User: The target is a bacterial toxin, and the binder is an antibody Fv. Where do they meet?

Target sequence: MAFYWNEDKNKQLKNQRAISFERIVVAIEEGHLIDVFENPNKEKYQNQLIMIVDIDGYAVCVPCVKEDNGDYFLKTLFPSRKYTKVYDLGGNK

Starting design: VH: QITLKESGPTLVKPTQTLTLTCTVSGFSLTSNHVNWIRQPPGKALEWLGVITRSGYKEYNAAFMSRLTITKDNSKNQVVLTMNNMDPVDTATYYCARAYTRPANSALDYWGQGTLVTVSS VL: DIQMTQSPSSLSASVGDRVTITCKASQDVYKVLAWYQQKPGKAPKLLIYDANSLHTGVPDRFSGSGYGTDFTFTISSLQPEDIATYFCQQNNFLTSTFGQGTKLEIK

Predicted starting complex, target first:
């Protein structure tokens, strides 16, 4: 399986949040995928998943879509104080 | 302390549905992931699937058309349902806990296993 | 699907020997690899996770190494109680695959 994304969105995220999809993929490869769940808003985001990834002690939510071939399209990312507490990550900083 | 125990029928006829229950103690299903694994007699371990702490499920592609994993967090139970059983499905079935934080972690606690025989 | 191939399938060694088992993944699994010991009639026991991290209570004669596709499991000095079948497991991204196992016997 592979991860892919819109590169313009990735550049925007690097600029706005200092986090890239490449950084997310490295964290997953290093065993820092904490949880996955279906987006609660199934009316608007049918078949969308949320990955929770530990980046330096903070939970980063990564909305994505699982493709029929088993690949994942990464749509966006945002750090979450709520999920950092929910998953007891401790904020390594 | 931390335990998992598989329960359910030990003999199933071909085409019937198998239902196994994993009862856990010493940890919460809201904070831990649980996997199902089987082992045919004298053969390798086969991973069947996982239910994450949030209730998301992932299955082995070879079994996904006939597997369902569910759980009841308040009852400390994880349930495996496998449809259309065949003699080749004869195996010892295990439930196991993924190490607490990463969803893709190793399996640190296993149940003792239950042998399920599928025969006429 | 990621396939895990262990070598050798069986192994006979003497007490005190260094034993090495290898596991090869068909795709990059990075460091997300575990090793298990299974004695006859028992459930597997976790020995090593994340390729080289020793699980709590596991003797330090057990070790692991590797990254990517090629992994090695070592028993530095074989003991009589180490008679078992050993399995590797890739656990990359929610799905999992076990190797076929290596049966270890004492001469």
């Amino acid at each position: 399986m592979a991860f892919y994304w819109n590169e313009d969105k990735n550049k925007q995220l690097k600029n706005q949040r200092a986090i890239s999809f490449e950084r997310i993929v490295v964290a997953i490869e290093e065993g820092h995928l904490i949880d996955v769940f279906e987006n609660p808003n199934k009316e608007k985001y049918q078949n969308q998943l949320i990955m929770i990834v530990d980046i330096d002690g903070y939970a980063v939510c990564v909305p994505c879509v699982k493709e029929d071939n088993g690949d994942y399209f990464l749509k966006t990312l945002f750090p979450s104080r709520k999920y950092t507490k929910v998953y007891d990550l401790g904020g390594n900083k | 302390q931390i335990t998992l125990k598989e329960s359910g029928p030990t003999l199933v006829k071909p085409t019937q549905t198998l239902t196994l229950t994993c009862t856990v103690s010493g940890f919460s299903l809201t904070s831990n992931h649980v996997n199902w694994i089987r082992q045919p007699p004298g053969k390798a371990l086969e991973w069947l699937g996982v239910i994450t702490r949030s209730g998301y499920k992932e299955y082995n592609a070879a079994f996904m058309s006939r597997l369902t994993i569910t759980k009841d967090n308040s009852k400390n139970q994880v349930v495996l349902t496998m449809n259309n059983m065949d003699p080749v499905d004869t195996a010892t079935y295990y439930c196991a806990r993924a190490y607490t934080r990463p969803a893709n972690s190793a399996l640190d606690y296993w149940g003792q296993g239950t042998l399920v025989t599928v025969s006429s | 699907d990621i396939q895990m191939t262990q070598s050798p399938s069986s192994l006979s060694a003497s007490v005190g020997d260094r034993v090495t088992i290898t596991c090869k993944a068909s795709q990059d699994v990075y460091k997300v690899l575990a090793w298990y010991q299974q004695k006859p009639g028992k459930a597997p026991k976790l020995l090593i996770y994340d390729a080289n991290s020793l699980h709590t209570g596991v003797p330090d004669r057990f070790s692991g190494s590797g990254y990517g596709t090629d992994f090695t499991f070592t028993i530095s000095s074989l003991q009589p109680e180490d008679i078992a079948t050993y399995f590797c497991q890739q656990n990359n991204f929610l799905t999992s695959t076990f190797g076929q196992g290596t049966k270890l016997e004492i001469k």

Expert: The site centers on toxin residues I28 to V36, where a helix carrying acidic E29 and E30 leads into a strand carrying D35. The VH loops lie along the strand, while the VL loops cover the helix and a nearby hydrophobic patch. All structures and effects on binding here are computed from a model's assessment of the interface, and none is measured. Numbering is sequential along each chain. Each variant is built on and compared with the reference, meaning the best design so far.

User: What does VH Y56→L do?

Expert: It is predicted to bind much more weakly. In the starting design, this CDR-H2 tyrosine rests against target V36 and L49, and with leucine there is no reliable model of the complex. A smaller, branched side chain may be a poor stand-in for the flat ring.

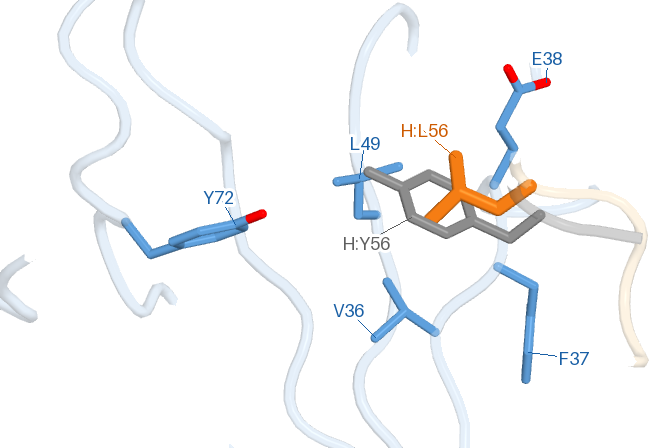
VH Y56→L beside target V36 and L49, with the old side chain gray, the new one orange and target residues blue. Dashes in these pictures mark polar contacts in a single prediction; only those that persist from model to model count as bonds in the text.

User: And VL F93→G?

Expert: Predicted binding is about the same, so the reference stays. The CDR-L3 phenylalanine contacts target M1, F3, I28, L33, M51 and Y72, whereas glycine only grazes L33. Elsewhere, VH loses contacts with target L33 and I34 but gains a hydrogen bond to Y72, and VL gains packing on target E30. These shifts don't clearly explain why losing the ring costs so little.

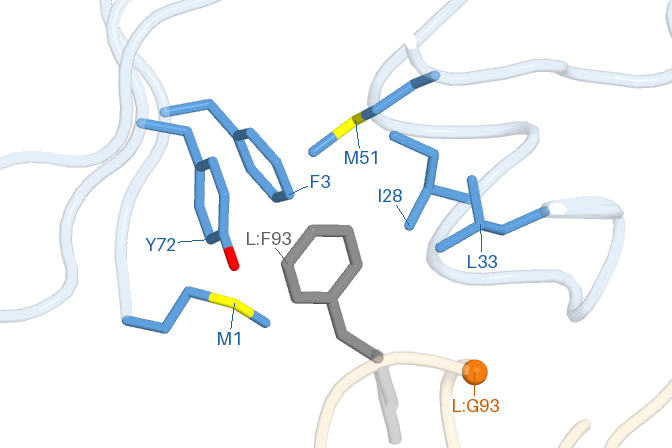
VL F93→G among target M1, F3, I28, L33, M51 and Y72.

User: How does VH R53→W fare?

Expert: This substitution is computed to be strongly unfavorable. The CDR-H2 arginine lies against target D35 and Y87, and the tryptophan variant cannot be placed with confidence. Losing a positive charge near the aspartate could be responsible, as could the rigid bulk.

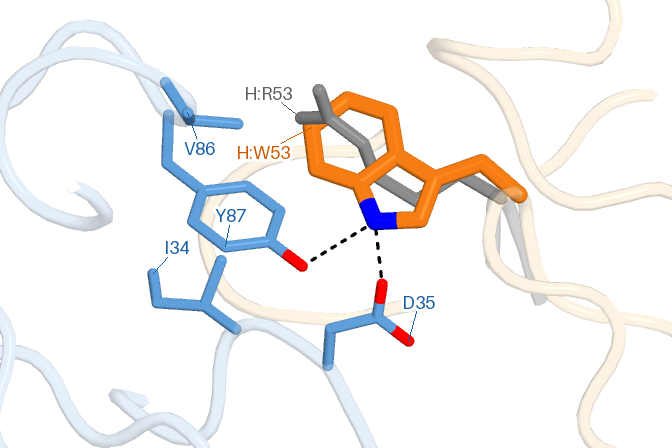
VH R53→W near target D35 and Y87.

User: What about VH Y56→F?

Expert: The modelled interaction is essentially unchanged, and tyrosine stays. Phenylalanine keeps the contacts with target V36 and L49, though VH R101 leaves target I34. Set beside the leucine result, this suggests that the ring matters and the hydroxyl is dispensable.

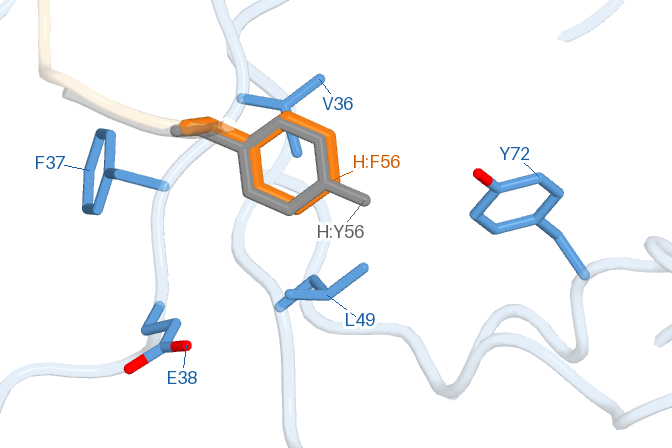
VH Y56→F beside target V36 and L49.

User: What happens with VL F93→Y?

Expert: It is expected to hurt binding. Phenylalanine sits in the hydrophobic patch around target L33 and M51, but tyrosine yields no dependable bound structure. Since glycine is tolerated, the likely problem is fitting an extra polar hydroxyl into that patch.

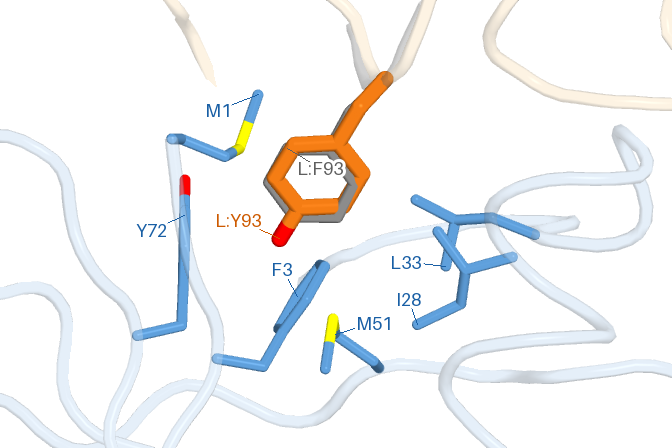
VL F93→Y with target F3, I28, L33, M51 and Y72.

User: And VH S54→P?

Expert: The modelled interaction gets far weaker. This CDR-H2 serine hydrogen-bonds to target D35 and the backbone of V36, while the proline variant has no trustworthy placement. Proline lacks both a hydroxyl and a backbone NH and restricts the loop, any of which might disrupt the fit.

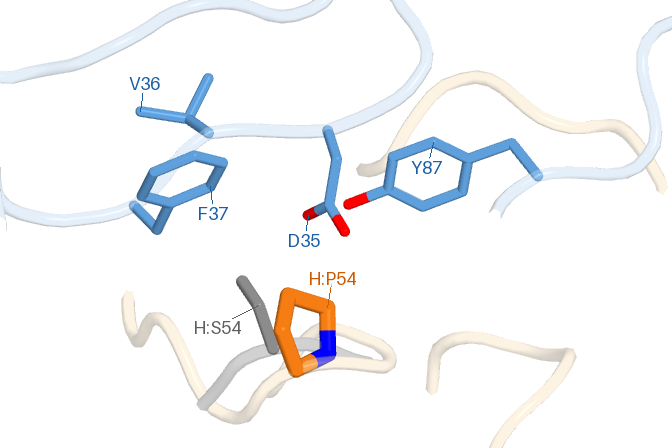
VH S54→P next to target D35, V36 and F37.

User: What is the effect of VL Y30→W?

Expert: It is computed to be neutral and is not carried forward. In CDR-L1, tryptophan lies against target E29 and hydrogen-bonds to it, as tyrosine does, so either ring seems able to fill the role. Elsewhere, VH R101 loses its contact with target I34, and VH A103 its backbone bond to target L33.

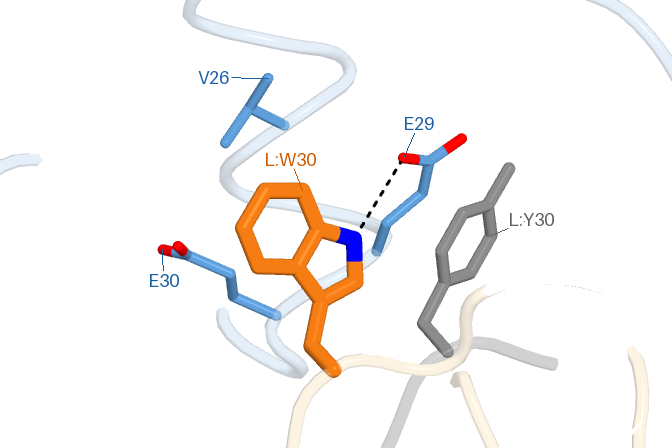
VL Y30→W beside target E29 and E30.

User: How about VH S54→V?

Expert: Much weaker binding is predicted. No convincing complex emerges to show what replaces serine's bonds to target D35 and V36. Valine has no hydroxyl, and its branching close to the backbone may crowd the target strand.

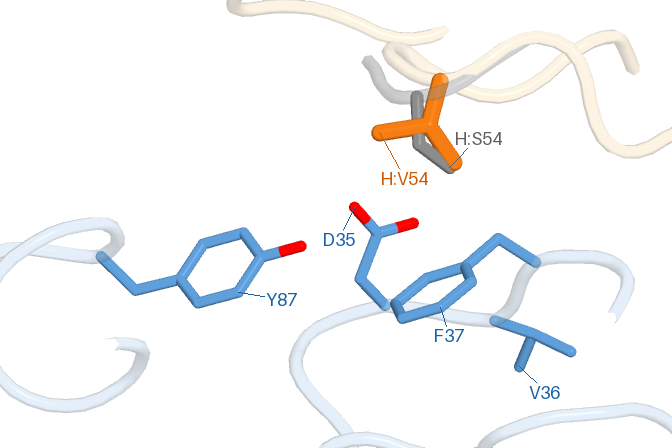
VH S54→V next to target D35, V36 and F37.

User: What does VH P102→G do?

Expert: It makes little predicted difference, so the starting design remains the reference. The CDR-H3 proline contacts only target G31, and glycine just brushes G31, L33 and I34. Proline's rigidity apparently contributes little here.

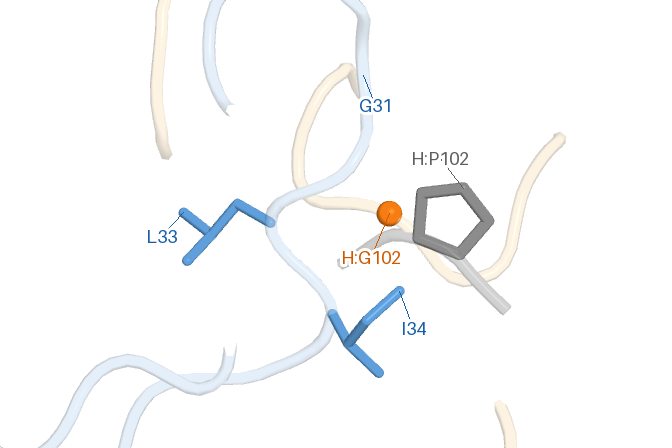
VH P102→G near target G31, L33 and I34.

User: And VH P102→Y?

Expert: This variant is predicted to bind more tightly and becomes the reference. Where proline meets only target G31, tyrosine spreads over H32, L33, I34 and D54 and hydrogen-bonds to D54. VH N104 also picks up target G31. The longer reach probably outweighs two lost contacts, VH R53 with target D35 and VH R101 with target I34.

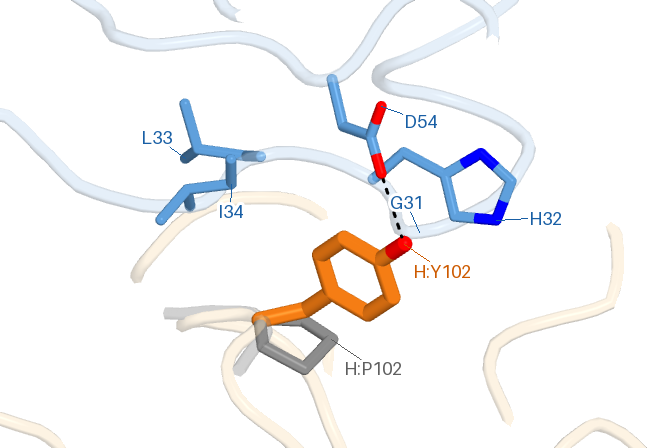
VH P102→Y with target G31, H32, L33, I34 and D54.

User: On that reference, what about VH T52→S?

Expert: It is computed to be unfavorable. Both residues hydrogen-bond from CDR-H2 to target D35, and VH R53 even regains its contact there, so the contacts don't explain the decline. Threonine's methyl group may supply useful nonpolar bulk.

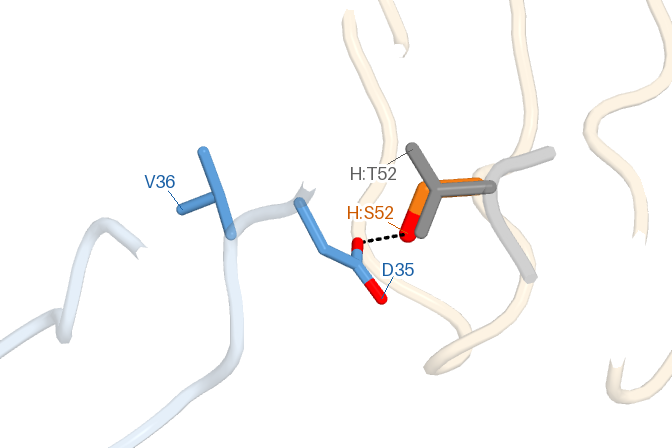
VH T52→S beside target D35 and V36.

User: How does VL N92→Y fare?

Expert: Predicted binding holds about level, so asparagine stays. It hardly reaches target M1 from CDR-L3, whereas tyrosine lies against M1, I28 and E29. VH H33 and R53 also gain contacts with target D35, and VH R101 bonds to the backbone of target D88. The added contacts bring no clear benefit on this reference.

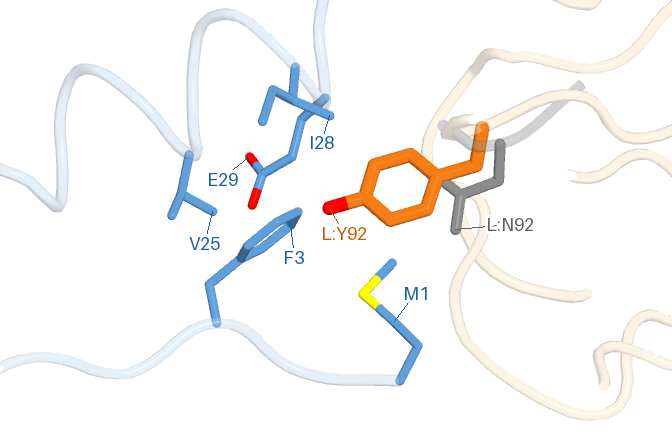
VL N92→Y near target M1, I28 and E29.

User: What happens with VH S54→F?

Expert: The modelled interaction gets weaker. Phenylalanine keeps the hydrogen bond from its own backbone to target D35 and contacts D35, F37, I52, Y83 and Y87, but serine's side-chain bonds to D35 and the V36 backbone are gone. All three replacements for this serine lack its hydroxyl and fare worse, which suggests that those bonds matter more than added packing.

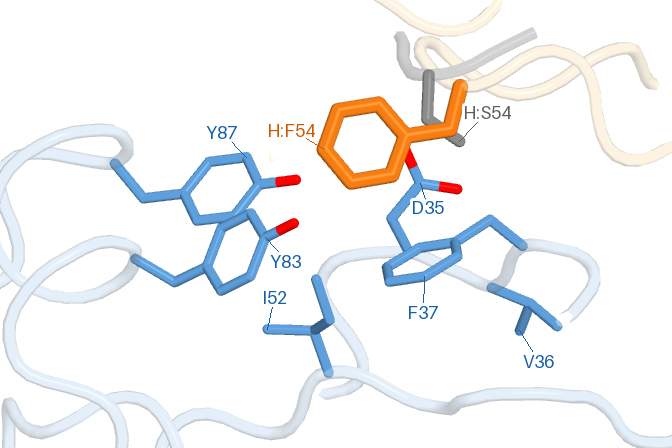
VH S54→F among target D35, V36, F37, I52, Y83 and Y87.

User: And VL V32→R?

Expert: It is expected to help, and it joins VH Y102 in the reference. The CDR-L1 valine touches only target E30, while arginine extends along E29, E30 and G31. Its positive charge plausibly suits this acidic helix end, although no salt bridge appears. VH N104 gains a hydrogen bond to the backbone of target I28, VH R53 and A103 settle against target D35 and L33 respectively, and VH R101 leaves target L89.

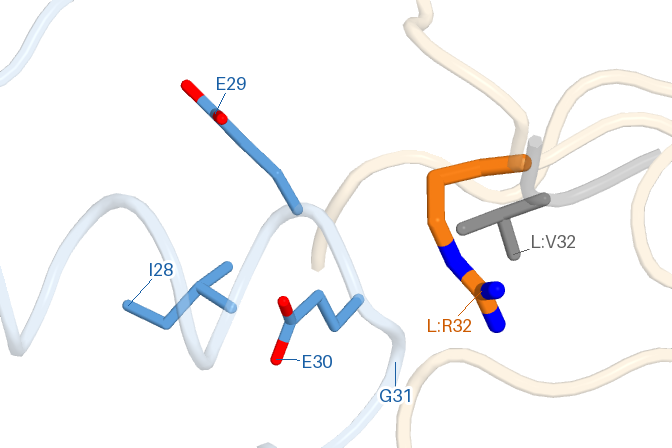
VL V32→R beside target E29, E30 and G31.

User: What does VL N92→Y do on this reference?

Expert: Here it is computed to be favorable, and it is carried forward. Asparagine only skims target M1 and I28, whereas tyrosine covers M1, F3, I28 and E29, a largely nonpolar surface suited to a ring. VL Q27 adds a hydrogen bond to the backbone of target M1. Only VL R32 distinguishes this from the earlier tyrosine variant, so the benefit seems to depend on it, perhaps through how VL sits on the helix.

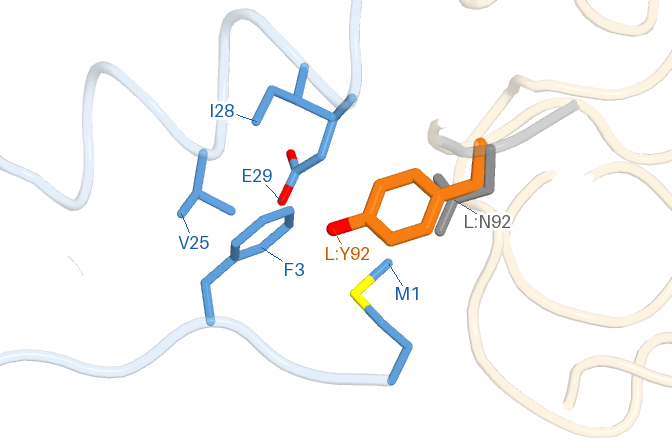
VL N92→Y with target M1, F3, I28 and E29.

User: How about VH T52→L?

Expert: The modelled interaction gets stronger, making this the reference. Leucine gives up threonine's hydrogen bond to target D35 and instead nestles against D35 and V36, while VH R101 loses a bond to the backbone of target Y87. With serine below threonine and leucine above it, nonpolar bulk appears to count for more here than the hydrogen bond.

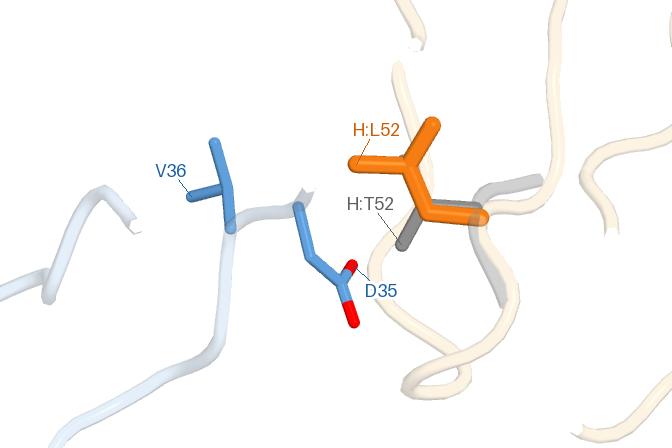
VH T52→L beside target D35 and V36.

User: What is the effect of VH H33→I?

Expert: No real change in binding is predicted, and histidine stays. It hydrogen-bonds from CDR-H1 to the backbone of target I34, while isoleucine makes no consistent contact. VH S54 gains target F37, but VH R53 loses target D35 and VH N104 loses target I28 and G31. The contacts don't explain why these losses are tolerated.

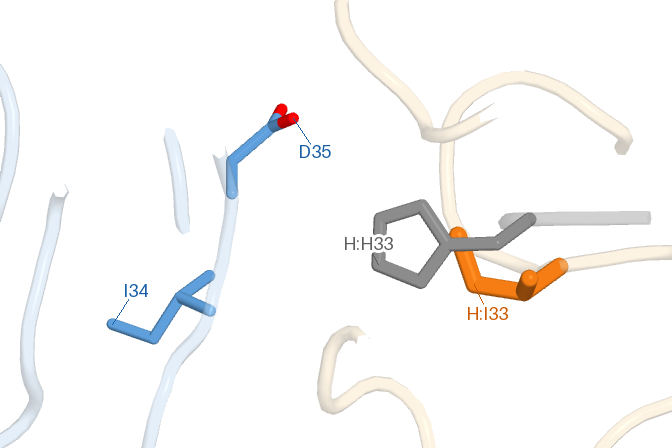
VH H33→I near target I34 and D35.

User: And VH Y102→R?

Expert: It is expected neither to help nor to hurt, so tyrosine is kept. Arginine retains the contacts with target I34 and D54, drops those with G31, H32 and L33, and replaces the hydrogen bond to D54 with a salt bridge. The charge pairing may offset the smaller footprint.

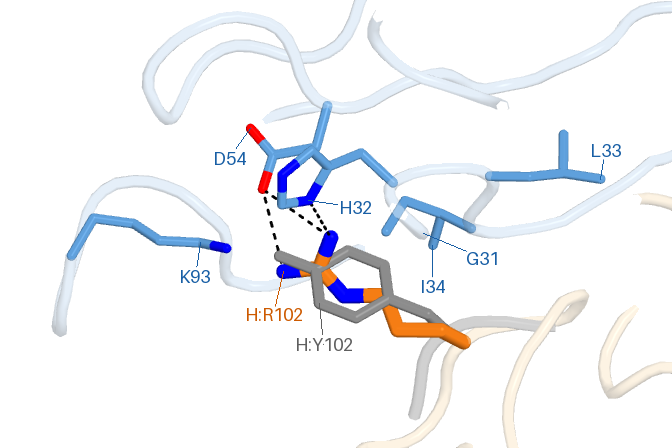
VH Y102→R with target G31, H32, L33, I34 and D54.

User: Which design comes out best overall?

Expert: The one carrying VH T52→L/P102→Y and VL V32→R/N92→Y. It is predicted to bind far more tightly than the starting design, and its interface is modelled with confidence.

Final design: VH: QITLKESGPTLVKPTQTLTLTCTVSGFSLTSNHVNWIRQPPGKALEWLGVILRSGYKEYNAAFMSRLTITKDNSKNQVVLTMNNMDPVDTATYYCARAYTRYANSALDYWGQGTLVTVSS VL: DIQMTQSPSSLSASVGDRVTITCKASQDVYKRLAWYQQKPGKAPKLLIYDANSLHTGVPDRFSGSGYGTDFTFTISSLQPEDIATYFCQQNYFLTSTFGQGTKLEIK

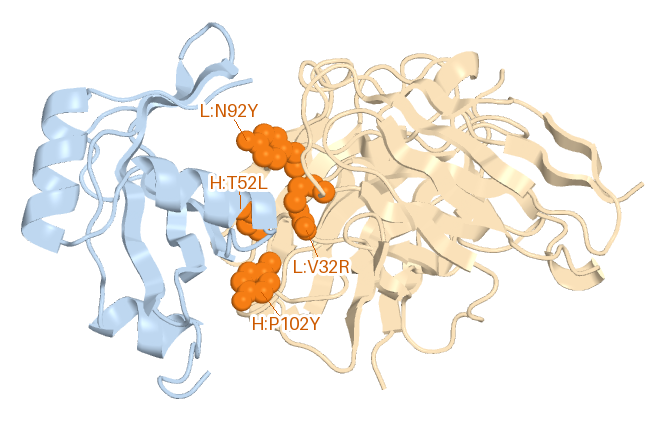
The whole final complex, with the target pale blue, the binder pale orange and side chains that differ from the start as orange spheres.

User: So what does this target want from a binder?

Expert: Along the target strand around D35 and V36, the predictions favor a closely fitted CDR-H2: nonpolar leucine at VH 52, arginine at VH 53, a small hydrogen-bonding serine at VH 54 and an aromatic ring at VH 56. At VH 102, they favor a long side chain that lies on target I34 and offers a polar tip to D54, with tyrosine and arginine about equal.

At the target's acidic helix end, they favor arginine at VL 32 together with tyrosine at VL 92, which reaches the neighboring hydrophobic patch and shows a benefit only once that arginine is present. VL 30 accepts either tyrosine or tryptophan against target E29.

The predictions argue against serine at VH 52, tryptophan at VH 53, proline, valine or phenylalanine at VH 54, leucine at VH 56 and tyrosine at VL 93. Extensive contact alone is a poor guide: the well-surrounded VL F93 can become glycine at little predicted cost, while the small VH S54 is favored over every replacement tried.